# Fitting a helical minibinder to NHP2-like protein 1

A surface that mixes greasy and charged side chains poses a double problem: a binder must cover the former without stranding the latter away from water or a partner. NHP2-like protein 1 presented such a surface to a 78-residue minibinder. All structures and binding effects described here came from calculation rather than experiment.

Target sequence: MTEADVNLKAYPLADAHLTKKLLDLVQQSCNYKQLRKGANEATKTLNRGISEFIVMAADAEPLEIILHLPLLCEDKNVPYVFVRSKQALGRACGVSRPVIACSVTIKEGSQLKQQIQSIQQSIERLLV

Starting binder: SEEEDDESDEELQKIMVQIFVKFIERLEAAEGKNDEEIEAIMEDIEEEVVEQLPPREARRFIRALRKYLERFLRRIRQ

The predicted pose of the binder on its target:
């Protein structure tokens, strides 16, 4: 059902439950200065090896503008996942515009360590 | 060196995405095909990658594409 309604290229797609957890963690990551917003910023974090995981929006138009991110994540062994709505991702990122991709970054001594690890495990289960 | 690398990376990124989109579209069209047909698609794409990218980047990209293919096949086969 859900994959039939979404661009096949937006794989893997988080279900509603995981989406809520992802967006909550993205918002907290923003508050703790562990978030980079935008496809270009996400790319930089991947190339620098400082990304914990990548969240993308399946309704990016065109989707192709972020499709290098899955490829780069596979190359760098970084978990990646799509959520359905760029508007929801933008709100989680603390901005009033849509956000089509973001990167939760590595921070020594992060208060979010346990939550990040839990999310990484959830994403990896989708990718297996 | 950084400025040249940034512009080169951007051009390589565009080429890689074009090939990746072509790859995905061919895989979608091949849904239900056997392993030989899927491997032929992969070989065609790898040839294109080698022709368009420098050797080091081509090897890395092909590795990433094969990882993606494995995930794709698991998804459509359950």
């Amino acid at each position: 059902m859900t994959e039939a309604d979404v661009n096949l290229k937006a794989y893997p797609l988080a279900d509603a439950h995981l989406t809520k957890k992802l967006l909550d963690l993205v918002q907290q990551s923003c508050n703790y200065k562990q978030l980079r917003k935008g496809a270009n910023e996400a790319t930089k974090t991947l190339n620098r090896g400082i990304s914990e995981f990548i969240v993308m929006a399946a309704d990016a138009e065109p989707l192709e503008i972020i499709l290098h991110l899955p490829l780069l994540c596979e190359d760098k062994n970084v978990p990646y996942v799509f959520v359905r709505s760029k508007q929801a991702l933008g709100r989680a990122c603390g901005v009033s515009r849509p956000v089509i991709a973001c990167s939760v970054t590595i921070k020594e001594g992060s208060q979010l360590k346990q939550q990040i690890q839990s999310i990484q495990q959830s994403i990896e289960r989708l990718l297996v | 060196s950084e400025e040249e690398d940034d512009e080169s990376d951007e051009e390589l990124q565009k080429i890689m995405v074009q090939i990746f989109v072509k790859f995905i579209e061919r895989l979608e069209a091949a849904e239900g095909k056997n392993d030989e047909e899927i491997e032929a698609i992969m070989e065609d794409i790898e040839e294109e990658v080698v022709e368009q990218l420098p050797p080091r980047e081509a090897r890395r990209f092909i590795r990433a594409l094969r990882k993606y293919l494995e995930r794709f096949l698991r998804r459509i086969r359950q």

The binder's first and third helices faced the target's helical L67, H68 and L71, the acidic E64, E74 and D75, and a loop bearing L8, K9 and Y11. Each candidate was built on, and compared with, the best design so far, called the incumbent. All swaps were in the binder.

## Candidate 1: D9L, Y68W, R75F

Carrying D9L, Y68W and R75F, the complex appeared more stable in prediction than the starting design. The new leucine in helix 1 brushed target N47, where aspartate had made no steady contact. In helix 3, the tyrosine had grazed only target Y80, while tryptophan also grazed L8, Y11 and E74. Phenylalanine replaced arginine against target Y11, and binder F72 gained target L8. Broader nonpolar coverage probably helped, though no single swap could be credited. All three were carried forward.

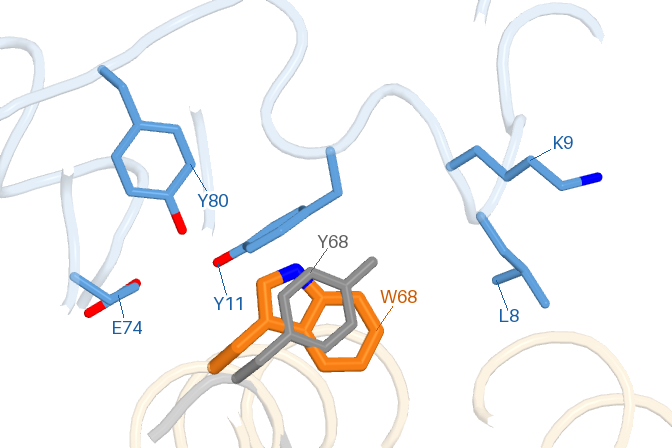
Y68W, with the old side chain gray, the new one orange, and target L8, K9, Y11, E74 and Y80 blue. Only one of the repeated predictions is pictured each time, with dashes for its possible hydrogen bonds; only those that persist from model to model count as bonds in the text.

## Candidate 2: F20M

According to the prediction, F20M made the binder worse at holding the target. The helix 1 phenylalanine had rested on target L71. Methionine reached L67 too, but binder V17 lost that residue, and contacts with target L8 and L127 lapsed. A flexible chain may have supported the interface less well than a rigid ring.

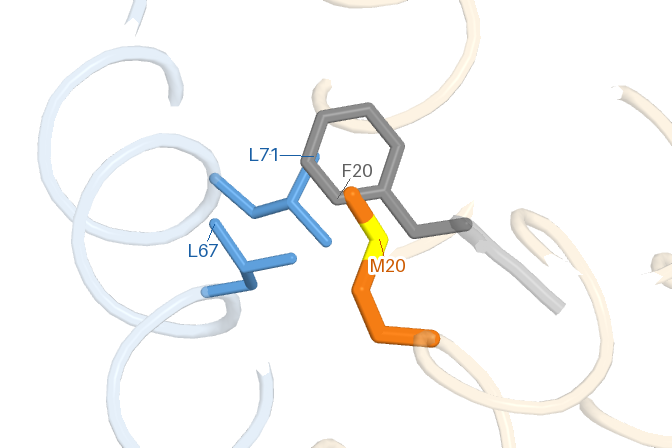
F20M beside target L67 and L71.

## Candidate 3: V21E, W68T, R74Y

If V21E, W68T and R74Y were made, binding would probably be severely compromised. Binder V21 had leaned on target K9, W68 had skimmed the patch around target Y11, and R74 had grazed target V128. No reliable bound arrangement emerged, so the swaps' effects could not be separated.

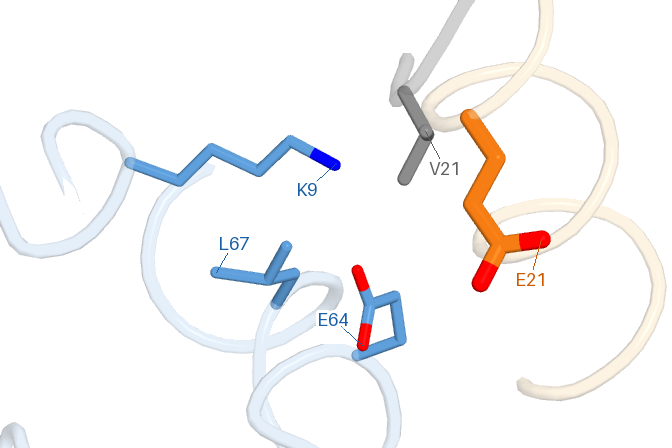
V21E with target K9, E64 and L67.

## Candidate 4: E28L, A64H, R71D

Once E28L, A64H and R71D were made, the binder was expected to grip far more loosely than the incumbent. Binder E28 had touched target L8, A64 had sat near target L71, E74 and D75, and R71 had formed a salt bridge with E74. The model could not place this candidate confidently. Setting aspartate opposite glutamate was one plausible cause.

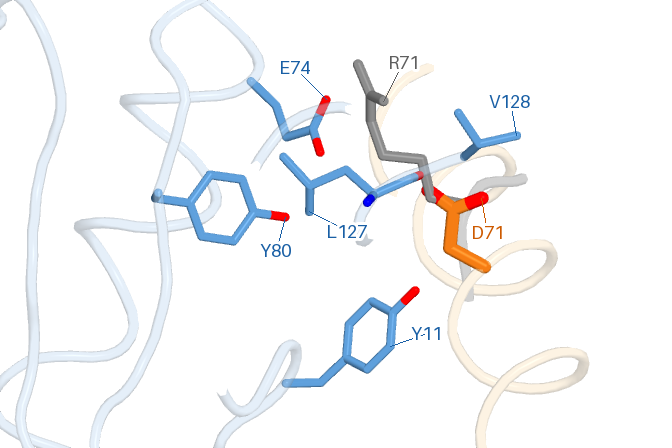
R71D with target Y11, E74, Y80, L127 and V128.

## Candidate 5: R71I

Applied alone, R71I was predicted to be highly detrimental to binding. The helix 3 arginine had lain against target E74 and L127 while pairing with the E74 carboxylate. Isoleucine left the docking uncertain, suggesting that nonpolar bulk could not replace arginine's reach and charge.

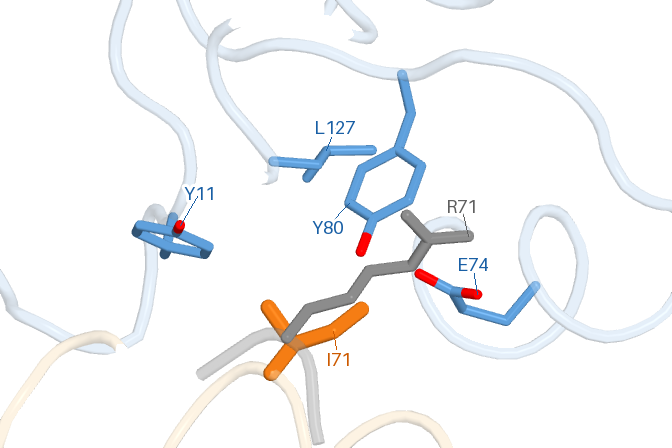
R71I with target Y11, E74, Y80 and L127.

## Candidate 6: F20Y, A64E, F75M

Carrying F20Y, A64E and F75M, the modelled complex appeared much less stable than the incumbent. The lost phenylalanines had covered target L71 and Y11, and the new glutamate replaced an alanine near target E74 and D75. Charge repulsion was possible, but without a dependable structure the cause stayed open.

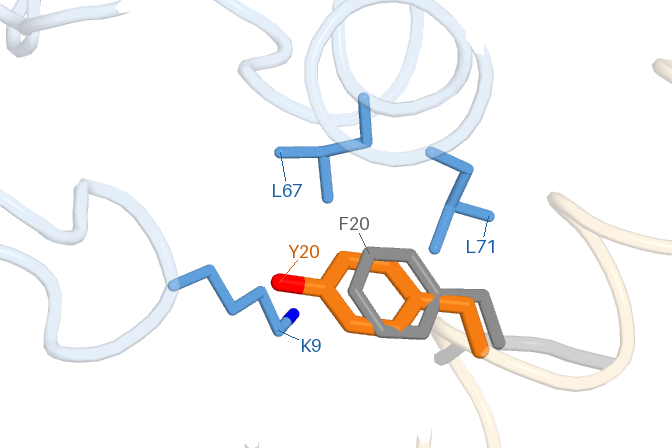
F20Y with target K9, L67 and L71.

## Candidate 7: F20I

According to the prediction, F20I weakened the binder's hold. Isoleucine touched target L67 and H68 as well as phenylalanine's partner L71, yet binder V17 again lost L67. As with methionine, extra neighbours apparently did not compensate for the ring's shape.

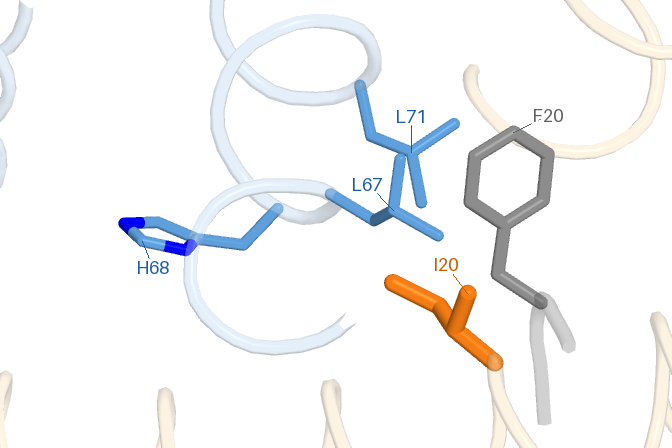
F20I beside target L67, H68 and L71.

## Candidate 8: W68E

If W68E were made, binding would probably be badly impaired. The tryptophan had only skimmed target L8, Y11, E74 and Y80, yet glutamate yielded no trustworthy complex. Removing an aromatic cover and bringing negative charge near target E74 could both have contributed.

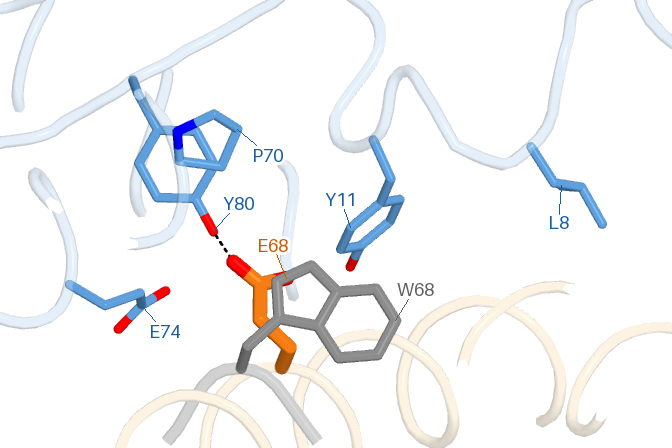
W68E with target L8, Y11, P70, E74 and Y80.

## Candidate 9: R71Y

Once R71Y was made, the predicted grip was far looser than the incumbent's. Tyrosine could donate a hydrogen bond but could not reproduce arginine's salt bridge to target E74, and the binder found no convincing placement. Together with the isoleucine result, this pointed to a need for positive charge.

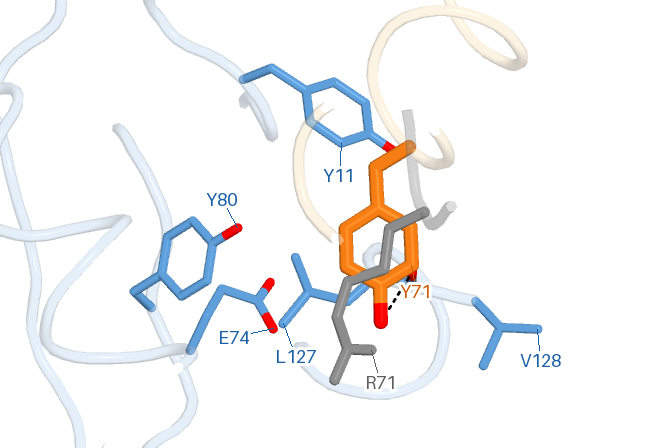
R71Y with target Y11, E74, Y80, L127 and V128.

## Candidate 10: K67Y

Applied to the incumbent, K67Y was predicted to be detrimental to binding. The helix 3 lysine had lain along target E74, hydrogen bonding to its backbone and to target N77. Tyrosine merely grazed E74, so the lost polar links probably explained the decline.

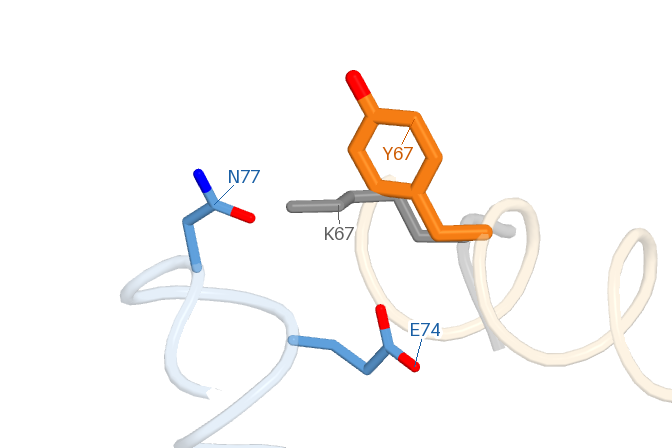
K67Y beside target E74 and N77.

## Candidate 11: F61V

Carrying F61V, the modelled complex appeared much more stable than the incumbent. The helix 3 phenylalanine had touched target L71, whereas valine made no steady contact. Instead, binder M16 and A64 settled onto L71, and W68 onto target Y11. The large ring may have kept its neighbours from seating closely. This candidate became the incumbent.

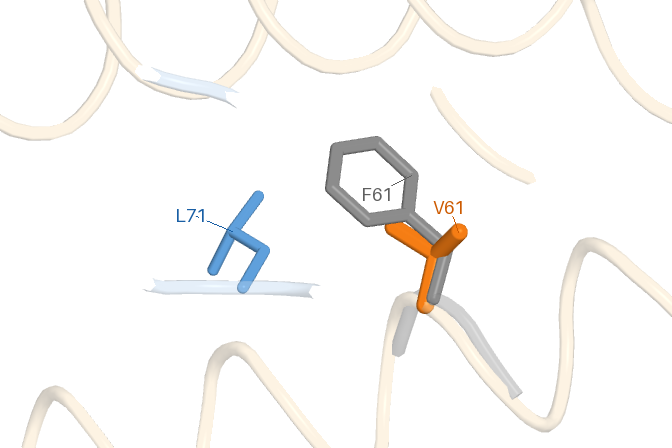
F61V beside target L71.

## Candidate 12: I24W, R63H, F72I

According to the prediction, I24W, R63H and F72I made the binder much worse at holding the target. Positions 24 and 72 kept their respective contacts with target K9 and Y11, but histidine lost arginine's salt bridge to target D75. Binder V21 and E25 also let go of K9, and V17 of target L67. The bulky tryptophan may have disturbed helix 1, though it was not tested alone.

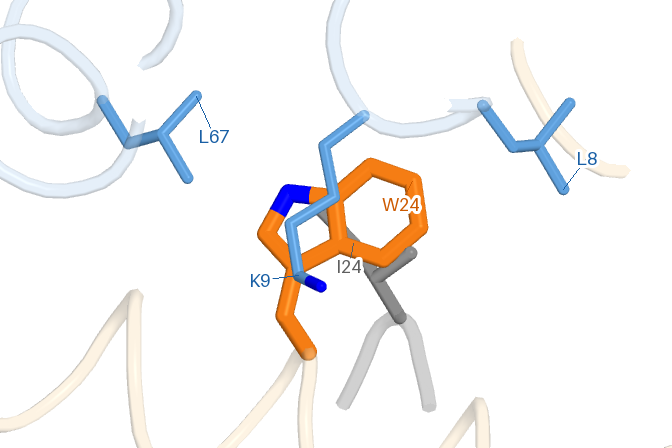
I24W with target L8, K9 and L67.

## Candidate 13: Q13L, V17F, L65F

If Q13L, V17F and L65F were made, binding would probably suffer greatly. Binder Q13 had met target H68, V17 had nestled among target E64, L67 and H68, and L65 had touched target L71. No credible complex resulted, perhaps because the new rings crowded the central interface.

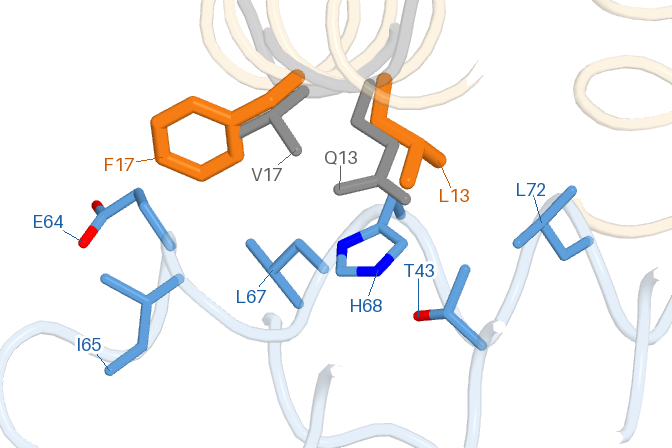
V17F and Q13L overlaid on the earlier design's pose, with target T43, E64, I65, L67, H68 and L72.

## Candidate 14: Q13F, R71Y, F75L

Once Q13F, R71Y and F75L were made, a far looser grip was expected. The original residues had contacted target H68, E74 and Y11, with binder R71 now also hydrogen bonding to target Y11 and the L127 backbone. The binding position became uncertain. R71Y alone had done the same to an earlier incumbent, so little was learned about its companions.

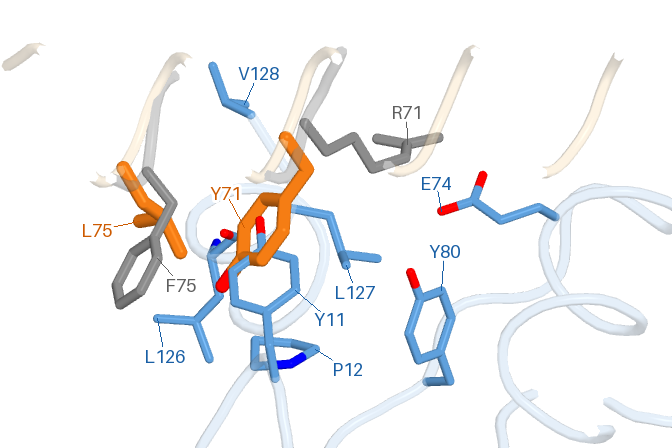
R71Y and F75L overlaid on the earlier design's pose, with target Y11, P12, E74, Y80, L126, L127 and V128.

## Candidate 15: E28Q

Applied to the incumbent, E28Q was predicted to be roughly neutral for binding. Glutamine lay against target L8 as glutamate had, although binder V21 lost target K9. The charge at this helix 1 position seemed dispensable. The swap was not kept.

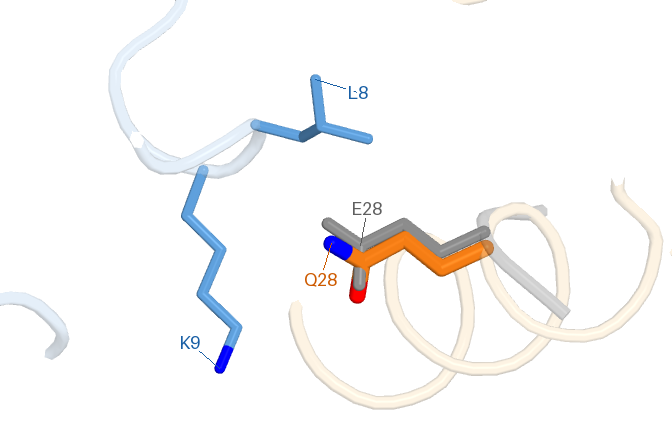
E28Q beside target L8 and K9.

## Candidate 16: M16Y, F20M, V21P

Carrying M16Y, F20M and V21P, the modelled complex appeared far less stable than the incumbent. The tyrosine extended position 16 from target L71 to H68, L72 and a hydrogen bond with D75. However, position 20 lost target P70, and position 21 shifted from target K9 to E64. Binder V17 lost target E64 and L67, and the salt bridge from binder E25 to K9 broke. Proline may have distorted helix 1, compounding the previously unfavorable F20M.

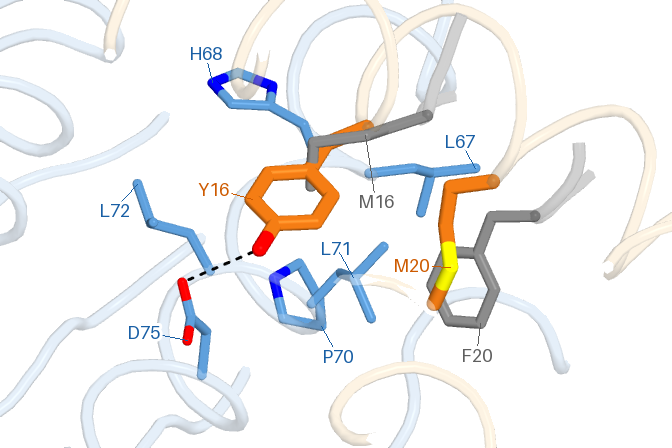
M16Y and F20M with target L67, H68, P70, L71, L72 and D75.

## Candidate 17: Q13A

According to the prediction, Q13A made the binder better at holding the target. Alanine retained glutamine's contact with target H68, while binder M16 gained H68 and L9 settled against target T43 and N47. Binder V21 lost target K9, and R63 its salt bridge to target D75. A small, helix-favoring residue probably let this end of helix 1 approach more closely. The swap was carried forward.

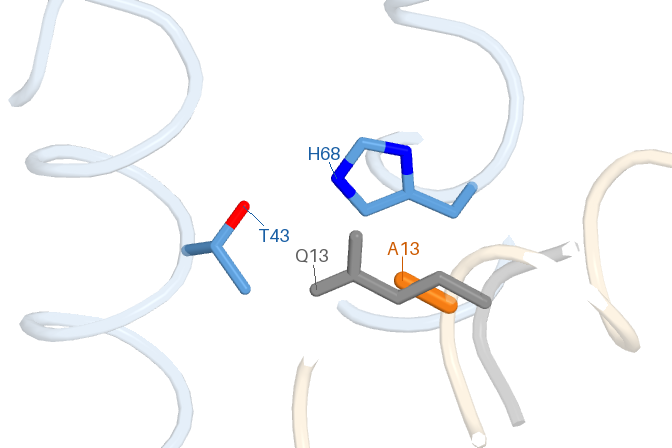
Q13A beside target T43 and H68.

## Candidate 18: L65Y

If L65Y were made, binding would probably be heavily compromised. Tyrosine still touched target L71, as the helix 3 leucine had. Despite gains near the binder's N-terminus, binder M16, F20 and I24 lost target H68, P70 and L8, respectively. The larger ring may have pushed helix 1 out of position.

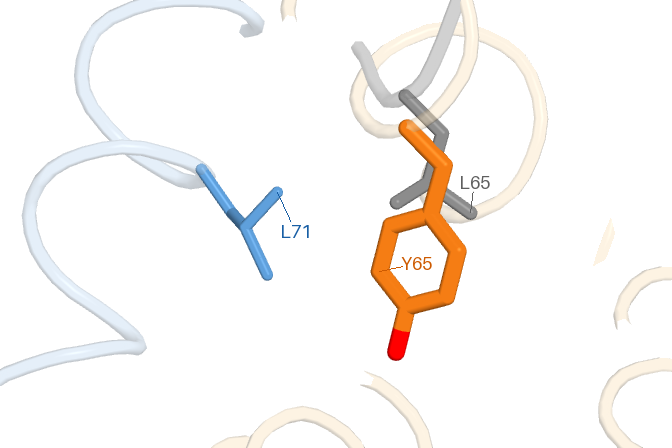
L65Y beside target L71.

## Candidate 19: F72W

Once F72W was made, the binder was predicted to grip about as tightly as the incumbent. Tryptophan kept phenylalanine's contact with target Y11 but not L8. Binder R71 replaced W68 against Y11, D6 gained target K44, and M16 lost target H68. These changes apparently balanced, and the swap was not kept.

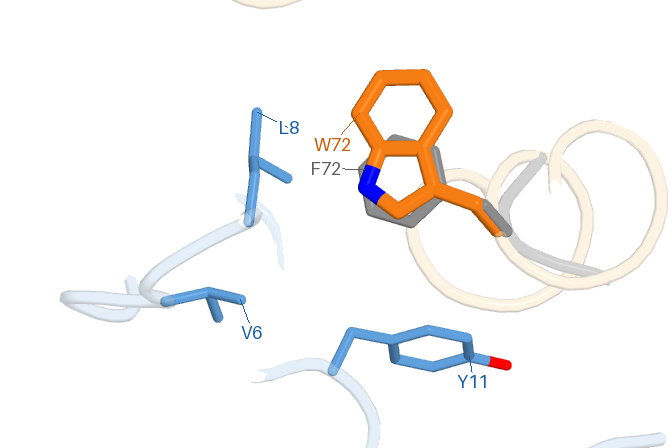
F72W with target V6, L8 and Y11.

## The resulting design

Candidate 17 was the best overall, combining D9L, Q13A, F61V, Y68W and R75F. It was predicted to bind far better than the starting design, through a confidently modelled interface.

Final binder: SEEEDDESLEELAKIMVQIFVKFIERLEAAEGKNDEEIEAIMEDIEEEVVEQLPPREARRVIRALRKWLERFLRFIRQ

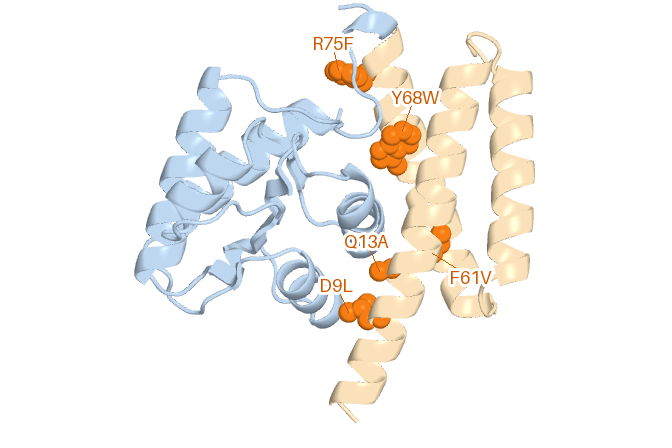
The whole final complex, with the target pale blue, the binder pale orange, and side chains that differ from the start as orange spheres.

## What the target asked of a binder

The predictions favored a closely fitted nonpolar centre over target L67, H68, P70 and L71, supplied by binder M16, V17, F20, A64 and L65. Phenylalanine was preferred at binder position 20, and smaller side chains at 13 and 61. Around target V6, L8 and Y11, the favored design carried aromatics at 68, 72 and 75, although their individual contributions were only partly resolved.

At the target's acidic edge, the predictions favored arginine at binder position 71 and lysine at 67, both engaging target E74. Binder D6, E25 and R60 also paired with target K44, K9 and D75, but were never varied.

The clearest things to avoid, by these predictions, were replacing binder R71, putting an acid at 68, and placing bulky rings at 61 or 65 against target L71. A side chain's fit with its neighbours appeared to matter more than how many target residues it touched.